# Mutating a helical minibinder against an archaeal Aha1-like domain

Target sequence: MEVITIVQEIELAGSPSTVYEAYMDGAQHAEFTGMPAESDPREGGKMMAGGGYIHGTYTELVPGKRIVQTWHAADFPEGQDSRLELELEPTGTGTLLRMTHSGVPEDIRDEIDEGWKRHYWNLLARYLAGDVGN

Starting binder sequence: SRREEAIADAEKAIKEAEALVKELAKLNPKAAEEFKKELEEDKKKFRDYLNDPKAELQDYNLLFVVLLVLKQAIKRQILKDRGEDPDSQ

The two are predicted to dock like this:
């Protein structure tokens, strides 16, 4: 199976530490996505999101700056993990989140790419702006 | 609202899966019938949620994920049946 890398950026309200905690805290992750999530926020800790659609293991954590994890979705081929990297950078008015998602199966690239935008980053932006649950 | 967006997403996924089942039926009617049975179960759950005042945002979101996985399985079967799998020859 050929794999590809997806790169996305989004500017978000709030400090890098606030953005980092929204992703890393299981309760916040569940709230902004609208789906169950669990997170052991330490290197080697496991995460689950999307009600079980996603699971992974954190491999590198730099609070407020960088999150790296393995990332597997239920529609990936069995045993095929990808690598998700989130980098957070202050912008003076908020945070720039840069996502690099490598090892994504090519045949689901468009679904994964749109899923990040529609079901993660746009929802996180609404959450950080105070527009949750409307 | 987020609820209205989740309902719309699930409805769109259902329509896309229906189109994929019809496409697969032209290539592999037996596989299409099996996927159709799975899709009909998901459609019933969608209708049940629409008629249930206790259905929550997470119910629609979880159904949407089930539908995404189903769509991808159908797409992969279509590619296989078109001979795009090197091992299928």
């Amino acid at each position: 199976m050929e794999v590809i890398t997806i790169v996305q950026e989004i500017e978000l309200a709030g400090s890098p530490s606030t953005v980092y905690e929204a992703y890393m805290d299981g309760a916040q992750h569940a709230e902004f996505t609208g789906m169950p999530a669990e997170s052991d926020p330490r290197e080697g800790g496991k995460m689950m999101a999307g009600g079980g659609y996603i699971h992974g293991t954190y491999t590198e954590l730099v609070p407020g700056k960088r999150i790296v994890q393995t990332w597997h979705a239920a529609d990936f081929p069995e045993g095929q993990d990808s690598r998700l990297e989130l980098e957070l950078e202050p912008t003076g008015t908020g945070t720039l989140l840069r996502m690099t998602h490598s090892g994504v199966p090519e045949d689901i690239r468009d679904e994964i790419d749109e899923g990040w935008k529609r079901h993660y980053w746009n929802l996180l932006a609404r959450y950080l702006a105070g527009d949750v649950g409307n | 609202s987020r609820r209205e967006e989740a309902i719309a997403d699930a409805e769109k996924a259902i329509k896309e899966a229906e189109a994929l089942v019809k496409e697969l039926a032209k290539l592999n009617p037996k596989a299409a019938e099996e996927f159709k049975k799975e899709l009909e179960e998901d459609k019933k759950k969608f209708r049940d949620y629409l008629n249930d005042p206790k259905a929550e945002l997470q119910d629609y979101n979880l159904l949407f994920v089930v539908l995404l996985v189903l769509k991808q399985a159908i797409k992969r079967q279509i590619l296989k049946d078109r001979g795009e799998d090197p091992d299928s020859q």

The target is the Activator of Hsp90 ATPase homologue 1/2-like C-terminal domain-containing protein from a Thermoplasmata archaeon. Helix 3 of the 89-residue binder runs from the target's Gly34–Pro36 loop, past His119 and Tyr53, to an acidic patch formed by Asp75, Asp107 and Glu111. Helix 1 meets the target's Phe32, Arg118 and Arg126.

All structures and changes in binding described here are computational predictions, with no experimental observation behind them. Every mutation is in the binder, and each mutant is compared with the parent sequence, the best design up to that point.

## 1. Positions 1 and 69

The mutant has glutamine in place of Ser1, which grazes the target's Asn134, and threonine in place of Val69, which rests against the target's Tyr53. Predicted affinity falls sharply, and no reliable bound structure emerges. Threonine puts a hydroxyl where valine offers the ring a methyl group, but neither mutation can be singled out.

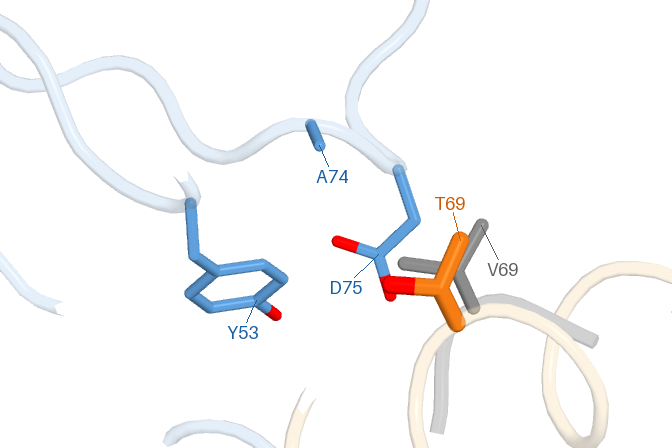
Threonine (orange) in place of Val69 (gray), with the target's Tyr53, Ala74 and Asp75 (blue). These views use one predicted model apiece and draw its polar contacts as dashes; the text follows the consensus of the predictions, so the two can differ.

## 2. Positions 58 and 76

Leucine goes in place of Gln58, which lies against the target's Pro36, and lysine in place of Arg76, which forms a salt bridge with the target's Asp107 and a hydrogen bond to its Asp75 backbone. The pair is computed to be unfavorable, and the binding mode becomes uncertain. Lysine keeps the charge but may be unable to serve both partners as arginine's broad guanidinium group does. Leu58 could also contribute.

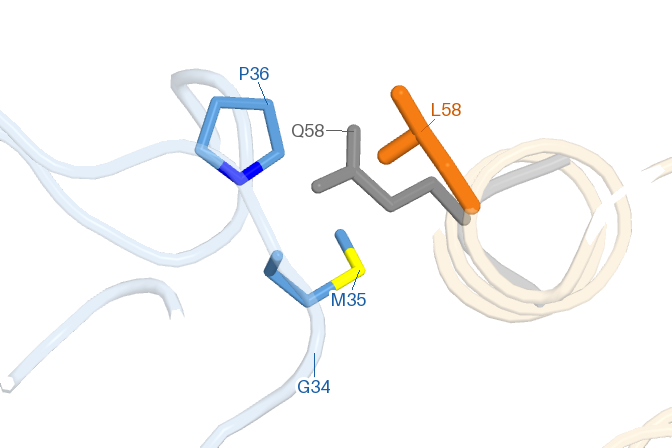
Leucine in place of Gln58, with the target's Gly34, Met35 and Pro36.

## 3. Position 68

This mutant carries isoleucine in place of Leu68, a helix 3 residue that only brushes the target's Asp75. The result is a large predicted loss, with no dependable placement of the binder. So light a contact does not explain it. Isoleucine branches next to the backbone and may fit the helix less well.

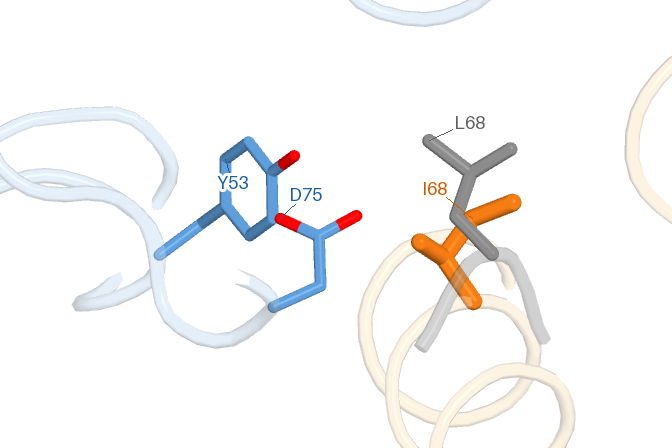
Isoleucine in place of Leu68, with the target's Tyr53 and Asp75.

## 4. Position 65

The mutation is leucine in place of Val65, which sits against the target's Met35 and Tyr53. Predicted affinity rises. Leu65 keeps both contacts and also reaches the target's Gly50, while the binder's Leu62 shifts from the target's Met35 to Pro36. The longer side chain probably fills this nonpolar patch more completely. Leu65 joins the parent sequence.

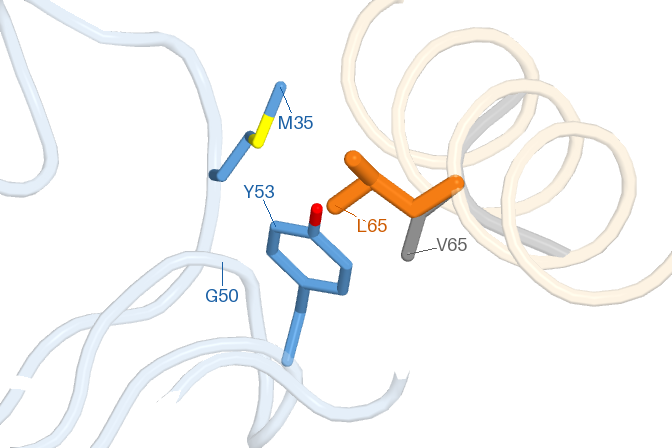
Leucine in place of Val65, with the target's Met35, Gly50 and Tyr53.

## 5. Position 9

Helix 1 receives glutamate in place of Asp9, which both nestles against the target's Arg118 and forms a salt bridge with it. The mutation is expected to reduce affinity greatly. Glu9 keeps the salt bridge but loses the close packing, and a new contact between the binder's Leu68 and the target's Glu111 does not compensate. Side-chain length appears to matter here as well as charge.

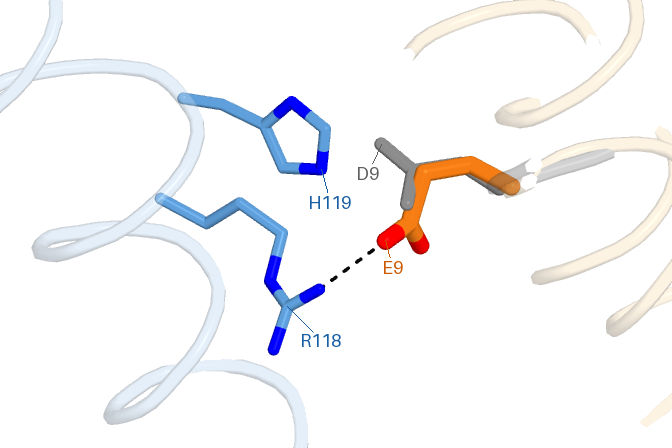
Glutamate in place of Asp9, with the target's Arg118 and His119.

## 6. Position 7

Here lysine stands in place of Ile7, a helix 1 residue with no persistent target contact. Predicted affinity falls steeply, and the model cannot settle on a complex. The interface offers no explanation, though isoleucine may help hold the binder's own helices together.

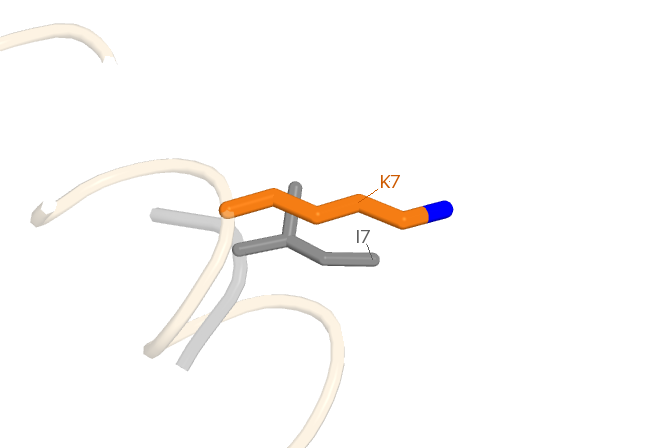
Lysine in place of Ile7, with no target residue near enough to be drawn.

## 7. Positions 66 and 72

The mutant combines alanine in place of Val66, which has no lasting target contact, with isoleucine in place of Gln72, which touches the target's Asp75 and Ile108 and hydrogen-bonds to its Asp107. A large predicted gain follows.

Ile72 gives up the hydrogen bond but lies against the target's Asp75, Ile108 and Glu111. The binder's Leu68 also reaches that glutamate, while its Arg2 loses contact with the target's Arg126. Isoleucine plausibly suits the target's Ile108 and the carbon atoms of the surrounding acids. Ala66 stays clear of the target, yet could help by favoring the helix. Both mutations are carried forward.

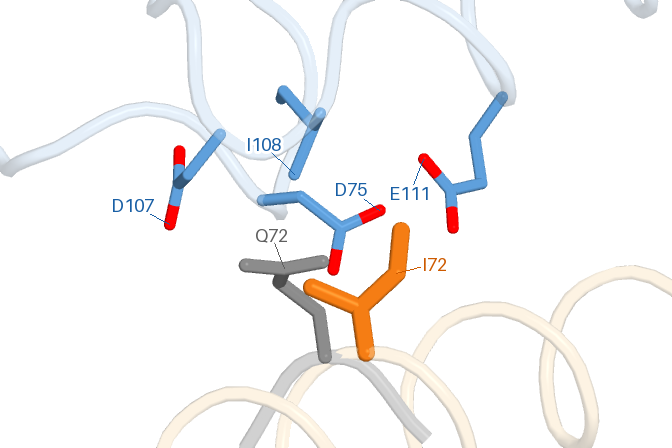
Isoleucine in place of Gln72, with the target's Asp75, Asp107, Ile108 and Glu111.

## 8. Positions 58 and 69

Glutamate goes in place of Gln58, beside the target's Pro36, and isoleucine in place of Val69, beside its Tyr53. Together they are expected to reduce affinity. Both contacts survive, and Ile69 adds one with the target's Ala74, so the contacts do not account for the predicted loss. The new charge or the extra bulk may be responsible.

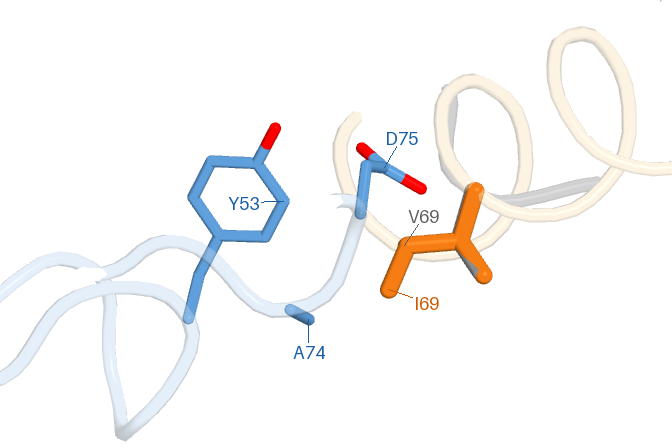
Isoleucine in place of Val69, with the target's Tyr53, Ala74 and Asp75.

## 9. Positions 61 and 65

This mutant has leucine in place of Asn61, which hydrogen-bonds to the target's Gly34 backbone and touches its Met35. It also has phenylalanine in place of Leu65, which contacts the target's Met35, Gly50 and Tyr53. The combination is computed to be strongly unfavorable.

Leu61 still touches the target's Met35 but cannot make the hydrogen bond. Phe65 trades the target's Gly50 for His119, and the binder's Arg2 loses its bond to the target's Glu31 backbone. The missing polar anchor, an oversized ring or both may disturb the fit.

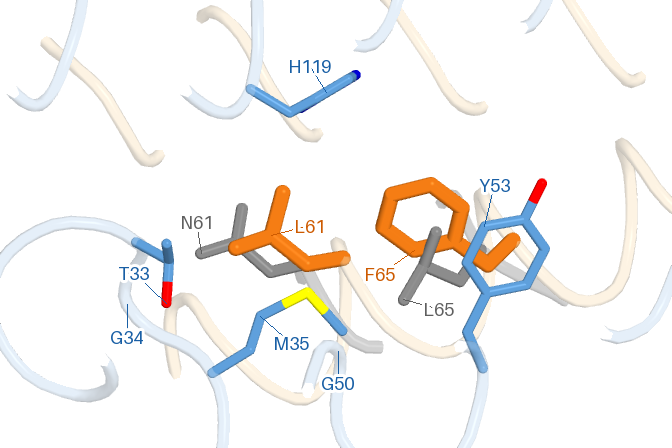
Phenylalanine in place of Leu65 and leucine in place of Asn61, with the target's Thr33, Gly34, Met35, Gly50, Tyr53 and His119.

## 10. Positions 69 and 87

The mutations are serine in place of Val69, which leans on the target's Tyr53, and asparagine in place of Asp87, a loop residue that skims the target's Met1. They are expected to enhance affinity.

Ser69 exchanges the ring contact for a hydrogen bond to the target's Asp75, and Asn87 settles more fully against the target's Met1. A small hydroxyl group may suit that carboxylate, and removing a negative charge may help near an acidic surface. Their shares cannot be separated, and both enter the parent sequence.

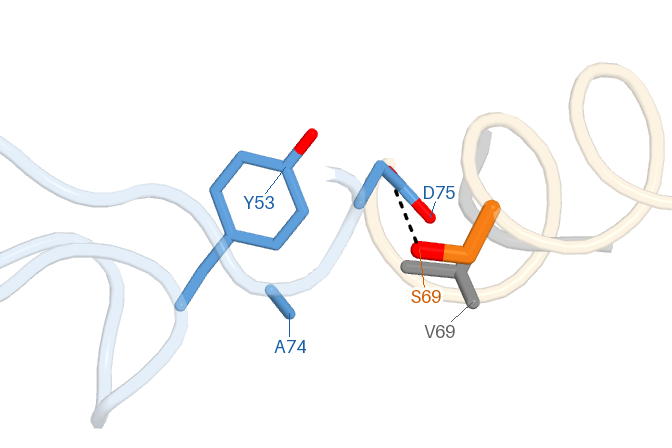
Serine in place of Val69, with the target's Tyr53, Ala74 and Asp75.

## 11. Positions 68 and 87

Proline goes in place of Leu68, which now contacts the target's Glu111, and serine in place of Asn87, which contacts its Met1. The predicted loss is large, and the bound arrangement is unresolved. Proline lacks the backbone NH needed within a helix and is the likelier cause, although Ser87 is not tested alone.

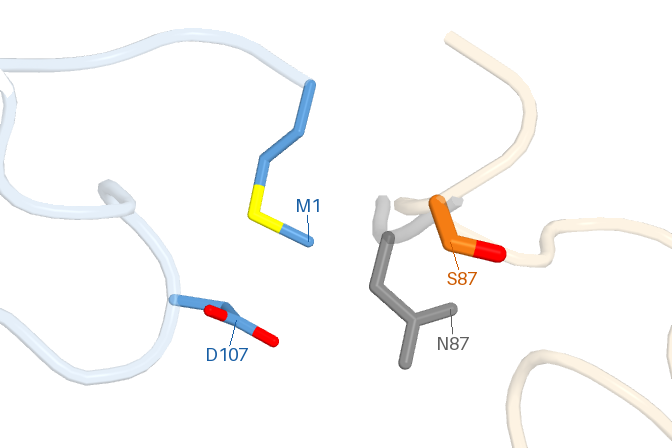
Serine in place of Asn87, with the target's Met1 and Asp107.

## 12. Positions 2 and 69

The mutant has alanine in place of Arg2, which hydrogen-bonds to the target's backbone at Glu31, Phe32 and Thr33 and touches its Leu123. It also has asparagine in place of Ser69, the partner of the target's Asp75. Predicted affinity falls a long way, leaving no trustworthy structure. Alanine cannot reproduce arginine's side-chain hydrogen bonds, and asparagine may be a poorer fit than serine.

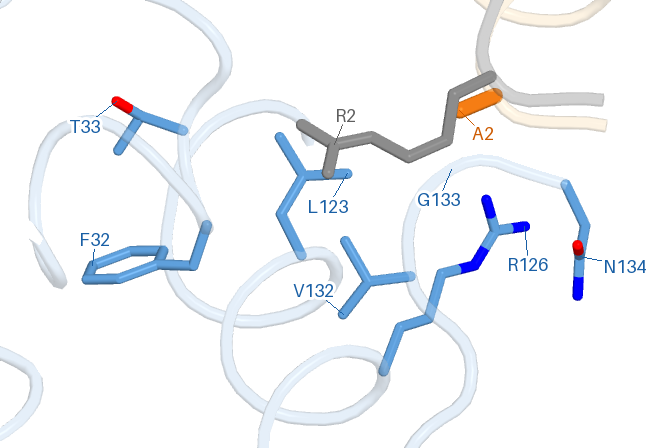
Alanine in place of Arg2, with the target's Phe32, Thr33, Leu123, Arg126, Val132, Gly133 and Asn134.

## 13. Positions 65 and 72

Valine returns in place of Leu65, which contacts the target's Met35, Gly50 and Tyr53, alongside threonine in place of Ile72, which contacts its Asp75, Ile108 and Glu111. This pair is computed to be highly unfavorable.

Val65 no longer reaches the target's Gly50, and both Thr72 and the binder's Leu68 lose the target's Glu111. The binder's Leu62 slips from the target's Pro36 back to Met35. Shorter side chains probably leave both patches underfilled, consistent with the earlier predicted gain from Leu65 alone.

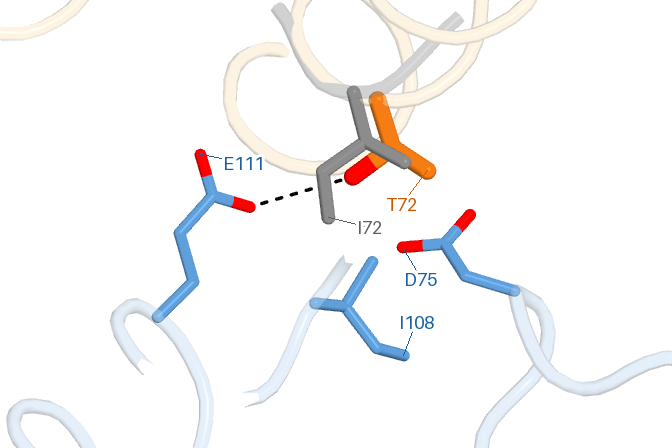
Threonine in place of Ile72, with the target's Asp75, Ile108 and Glu111.

## 14. Positions 65 and 76

Alanine stands in place of Leu65, which covers the target's Met35, Gly50 and Tyr53, and methionine in place of Arg76, which engages its Asp75 backbone and Asp107. A major predicted loss results, and the model cannot place the binder with confidence. Alanine removes most of a nonpolar contact and methionine cannot form a salt bridge, so either might suffice.

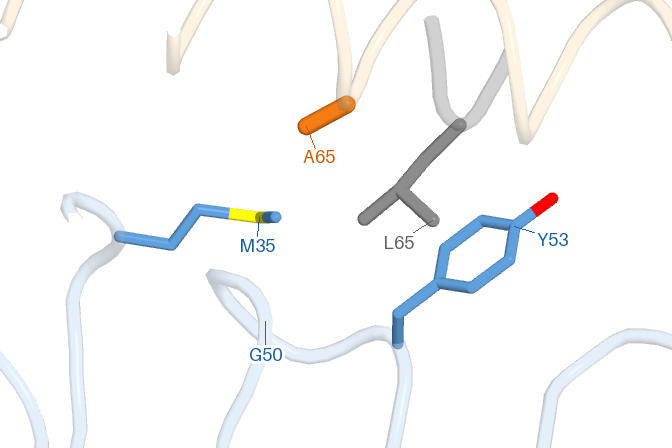
Alanine in place of Leu65, with the target's Met35, Gly50 and Tyr53.

## 15. Positions 9 and 72

The mutant pairs tyrosine in place of Asp9, the salt-bridge partner of the target's Arg118, with histidine in place of Ile72, which rests on the target's Asp75, Ile108 and Glu111. Predicted affinity drops heavily, and the complex is poorly defined. Tyrosine removes the charge and adds bulk where even glutamate fares badly. Histidine's polar ring may also be a poor substitute for isoleucine.

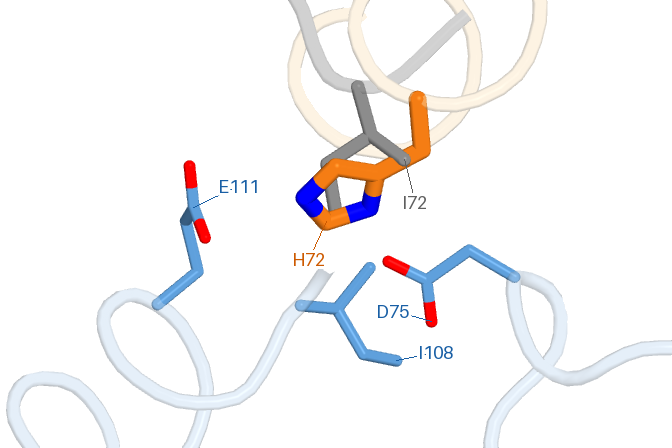
Histidine in place of Ile72, with the target's Asp75, Ile108 and Glu111.

## 16. Positions 2 and 76

Histidine goes in place of Arg2, which bonds to the target's Glu31–Thr33 backbone, and lysine in place of Arg76, which engages its Asp75 and Asp107. The mutations are expected to reduce affinity severely, and no convincing binding mode remains. Neither replacement matches arginine's reach and spread of hydrogen-bond donors, which may weaken both ends of the interface.

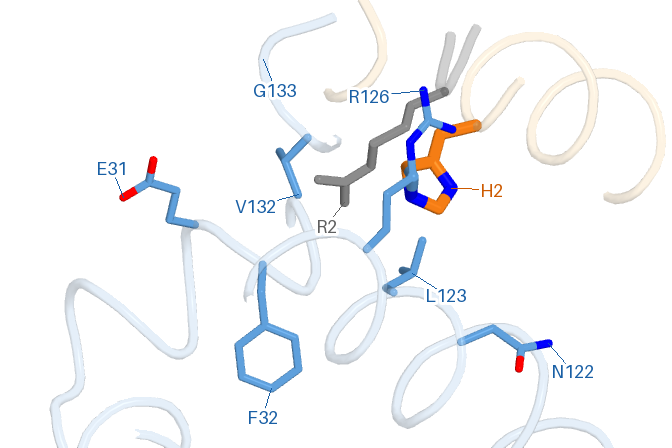
Histidine in place of Arg2, with the target's Glu31, Phe32, Asn122, Leu123, Arg126, Val132 and Gly133.

## 17. Positions 5 and 58

This mutant has isoleucine in place of Glu5, which forms a salt bridge with the target's Arg126, and asparagine in place of Gln58, which touches its Pro36. The outcome is a predicted loss.

Ile5 makes only glancing contact with the target's Arg118 and Arg126, while Asn58 leaves the proline to hydrogen-bond with the target's Met35 backbone. The binder's Arg2 loses its bond to the target's Thr33 and gains a backbone one to Asn134. The new bonds may not repay the lost salt bridge and packing.

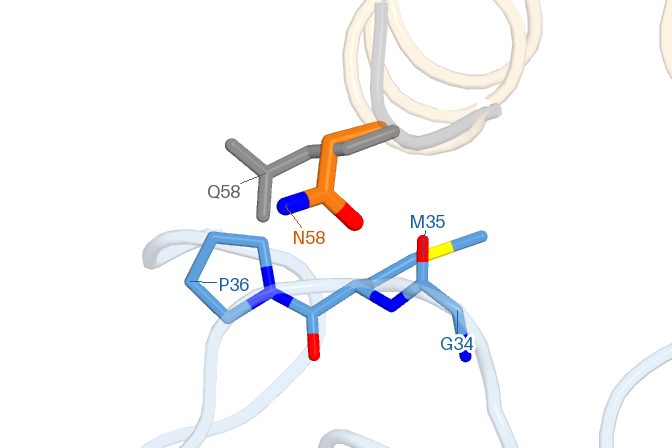
Asparagine in place of Gln58, with the target's Gly34, Met35 and Pro36.

## 18. Position 61

The mutation is lysine in place of Asn61, which hydrogen-bonds to the target's Gly34 backbone and touches its Met35. Predicted affinity is essentially unchanged. Lys61 lies along the target's Thr33, Gly34 and Met35 and bonds to the Thr33 backbone, while the binder's Arg2 loses its own bond there. The exchanges appear to cancel, and the parent sequence keeps Asn61.

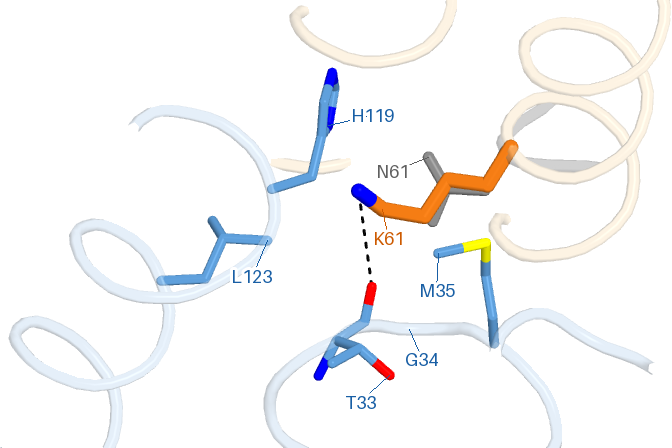
Lysine in place of Asn61, with the target's Thr33, Gly34, Met35, His119 and Leu123.

## 19. Position 72

Arginine goes in place of Ile72, which sits among the target's Asp75, Ile108 and Glu111. The mutation is computed to be very unfavorable, and the binder's position becomes uncertain. Despite the nearby acids, this spot seems to prefer compact nonpolar packing to a long, charged side chain.

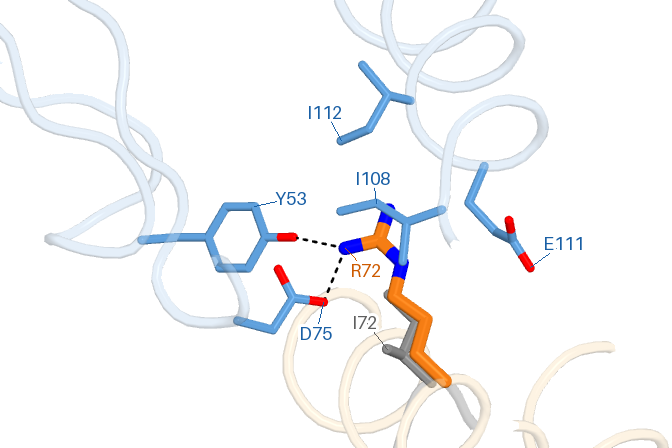
Arginine in place of Ile72, with the target's Tyr53, Asp75, Ile108, Glu111 and Ile112.

## The resulting design

Mutant 10 is the best overall, carrying Leu65, Ala66, Ser69, Ile72 and Asn87. Its predicted affinity is far above that of the starting binder, and its interface is modelled with confidence.

Final binder sequence: SRREEAIADAEKAIKEAEALVKELAKLNPKAAEEFKKELEEDKKKFRDYLNDPKAELQDYNLLFLALLSLKIAIKRQILKDRGEDPNSQ

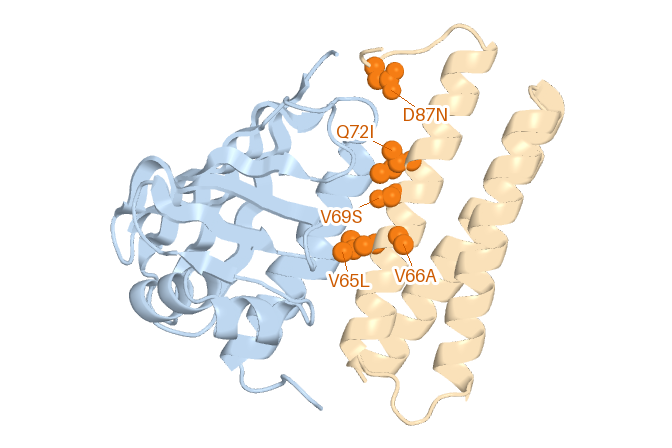
The whole final complex, with the target pale blue, the binder pale orange and side chains that differ from the start as orange spheres.

## What the predictions favor against this target

The predictions favor medium-sized aliphatic side chains along binder helix 3: Leu65 against the target's Met35, Gly50 and Tyr53, Leu68 against its Glu111, and Ile72 against its Ile108 and neighboring acids. The binder's Gln58 and Leu62 cover the target's Pro36, and its Phe64 meets the target's His119.

Polar anchors surround this core. The binder's Arg2 bonds to the target's Glu31–Thr33 backbone, and its Glu5 and Asp9 pair with the target's Arg126 and Arg118. At the other end, its Lys75 and Arg76 pair with the target's Glu111 and Asp107. Binder position 61 accepts either asparagine or lysine, each donating a hydrogen bond to the target's backbone. Ser69, facing the target's Asp75, and Asn87, facing its Met1, are favored as a pair, and Ala66 is supported only together with Ile72.

The clearest things to avoid in the binder, each a large predicted loss on its own, are lysine at 7, glutamate at 9, isoleucine at 68 and arginine at 72. Double mutants also argue, less directly, against replacing Glu5, Arg2 or Arg76, shrinking or enlarging Leu65, and putting proline in helix 3.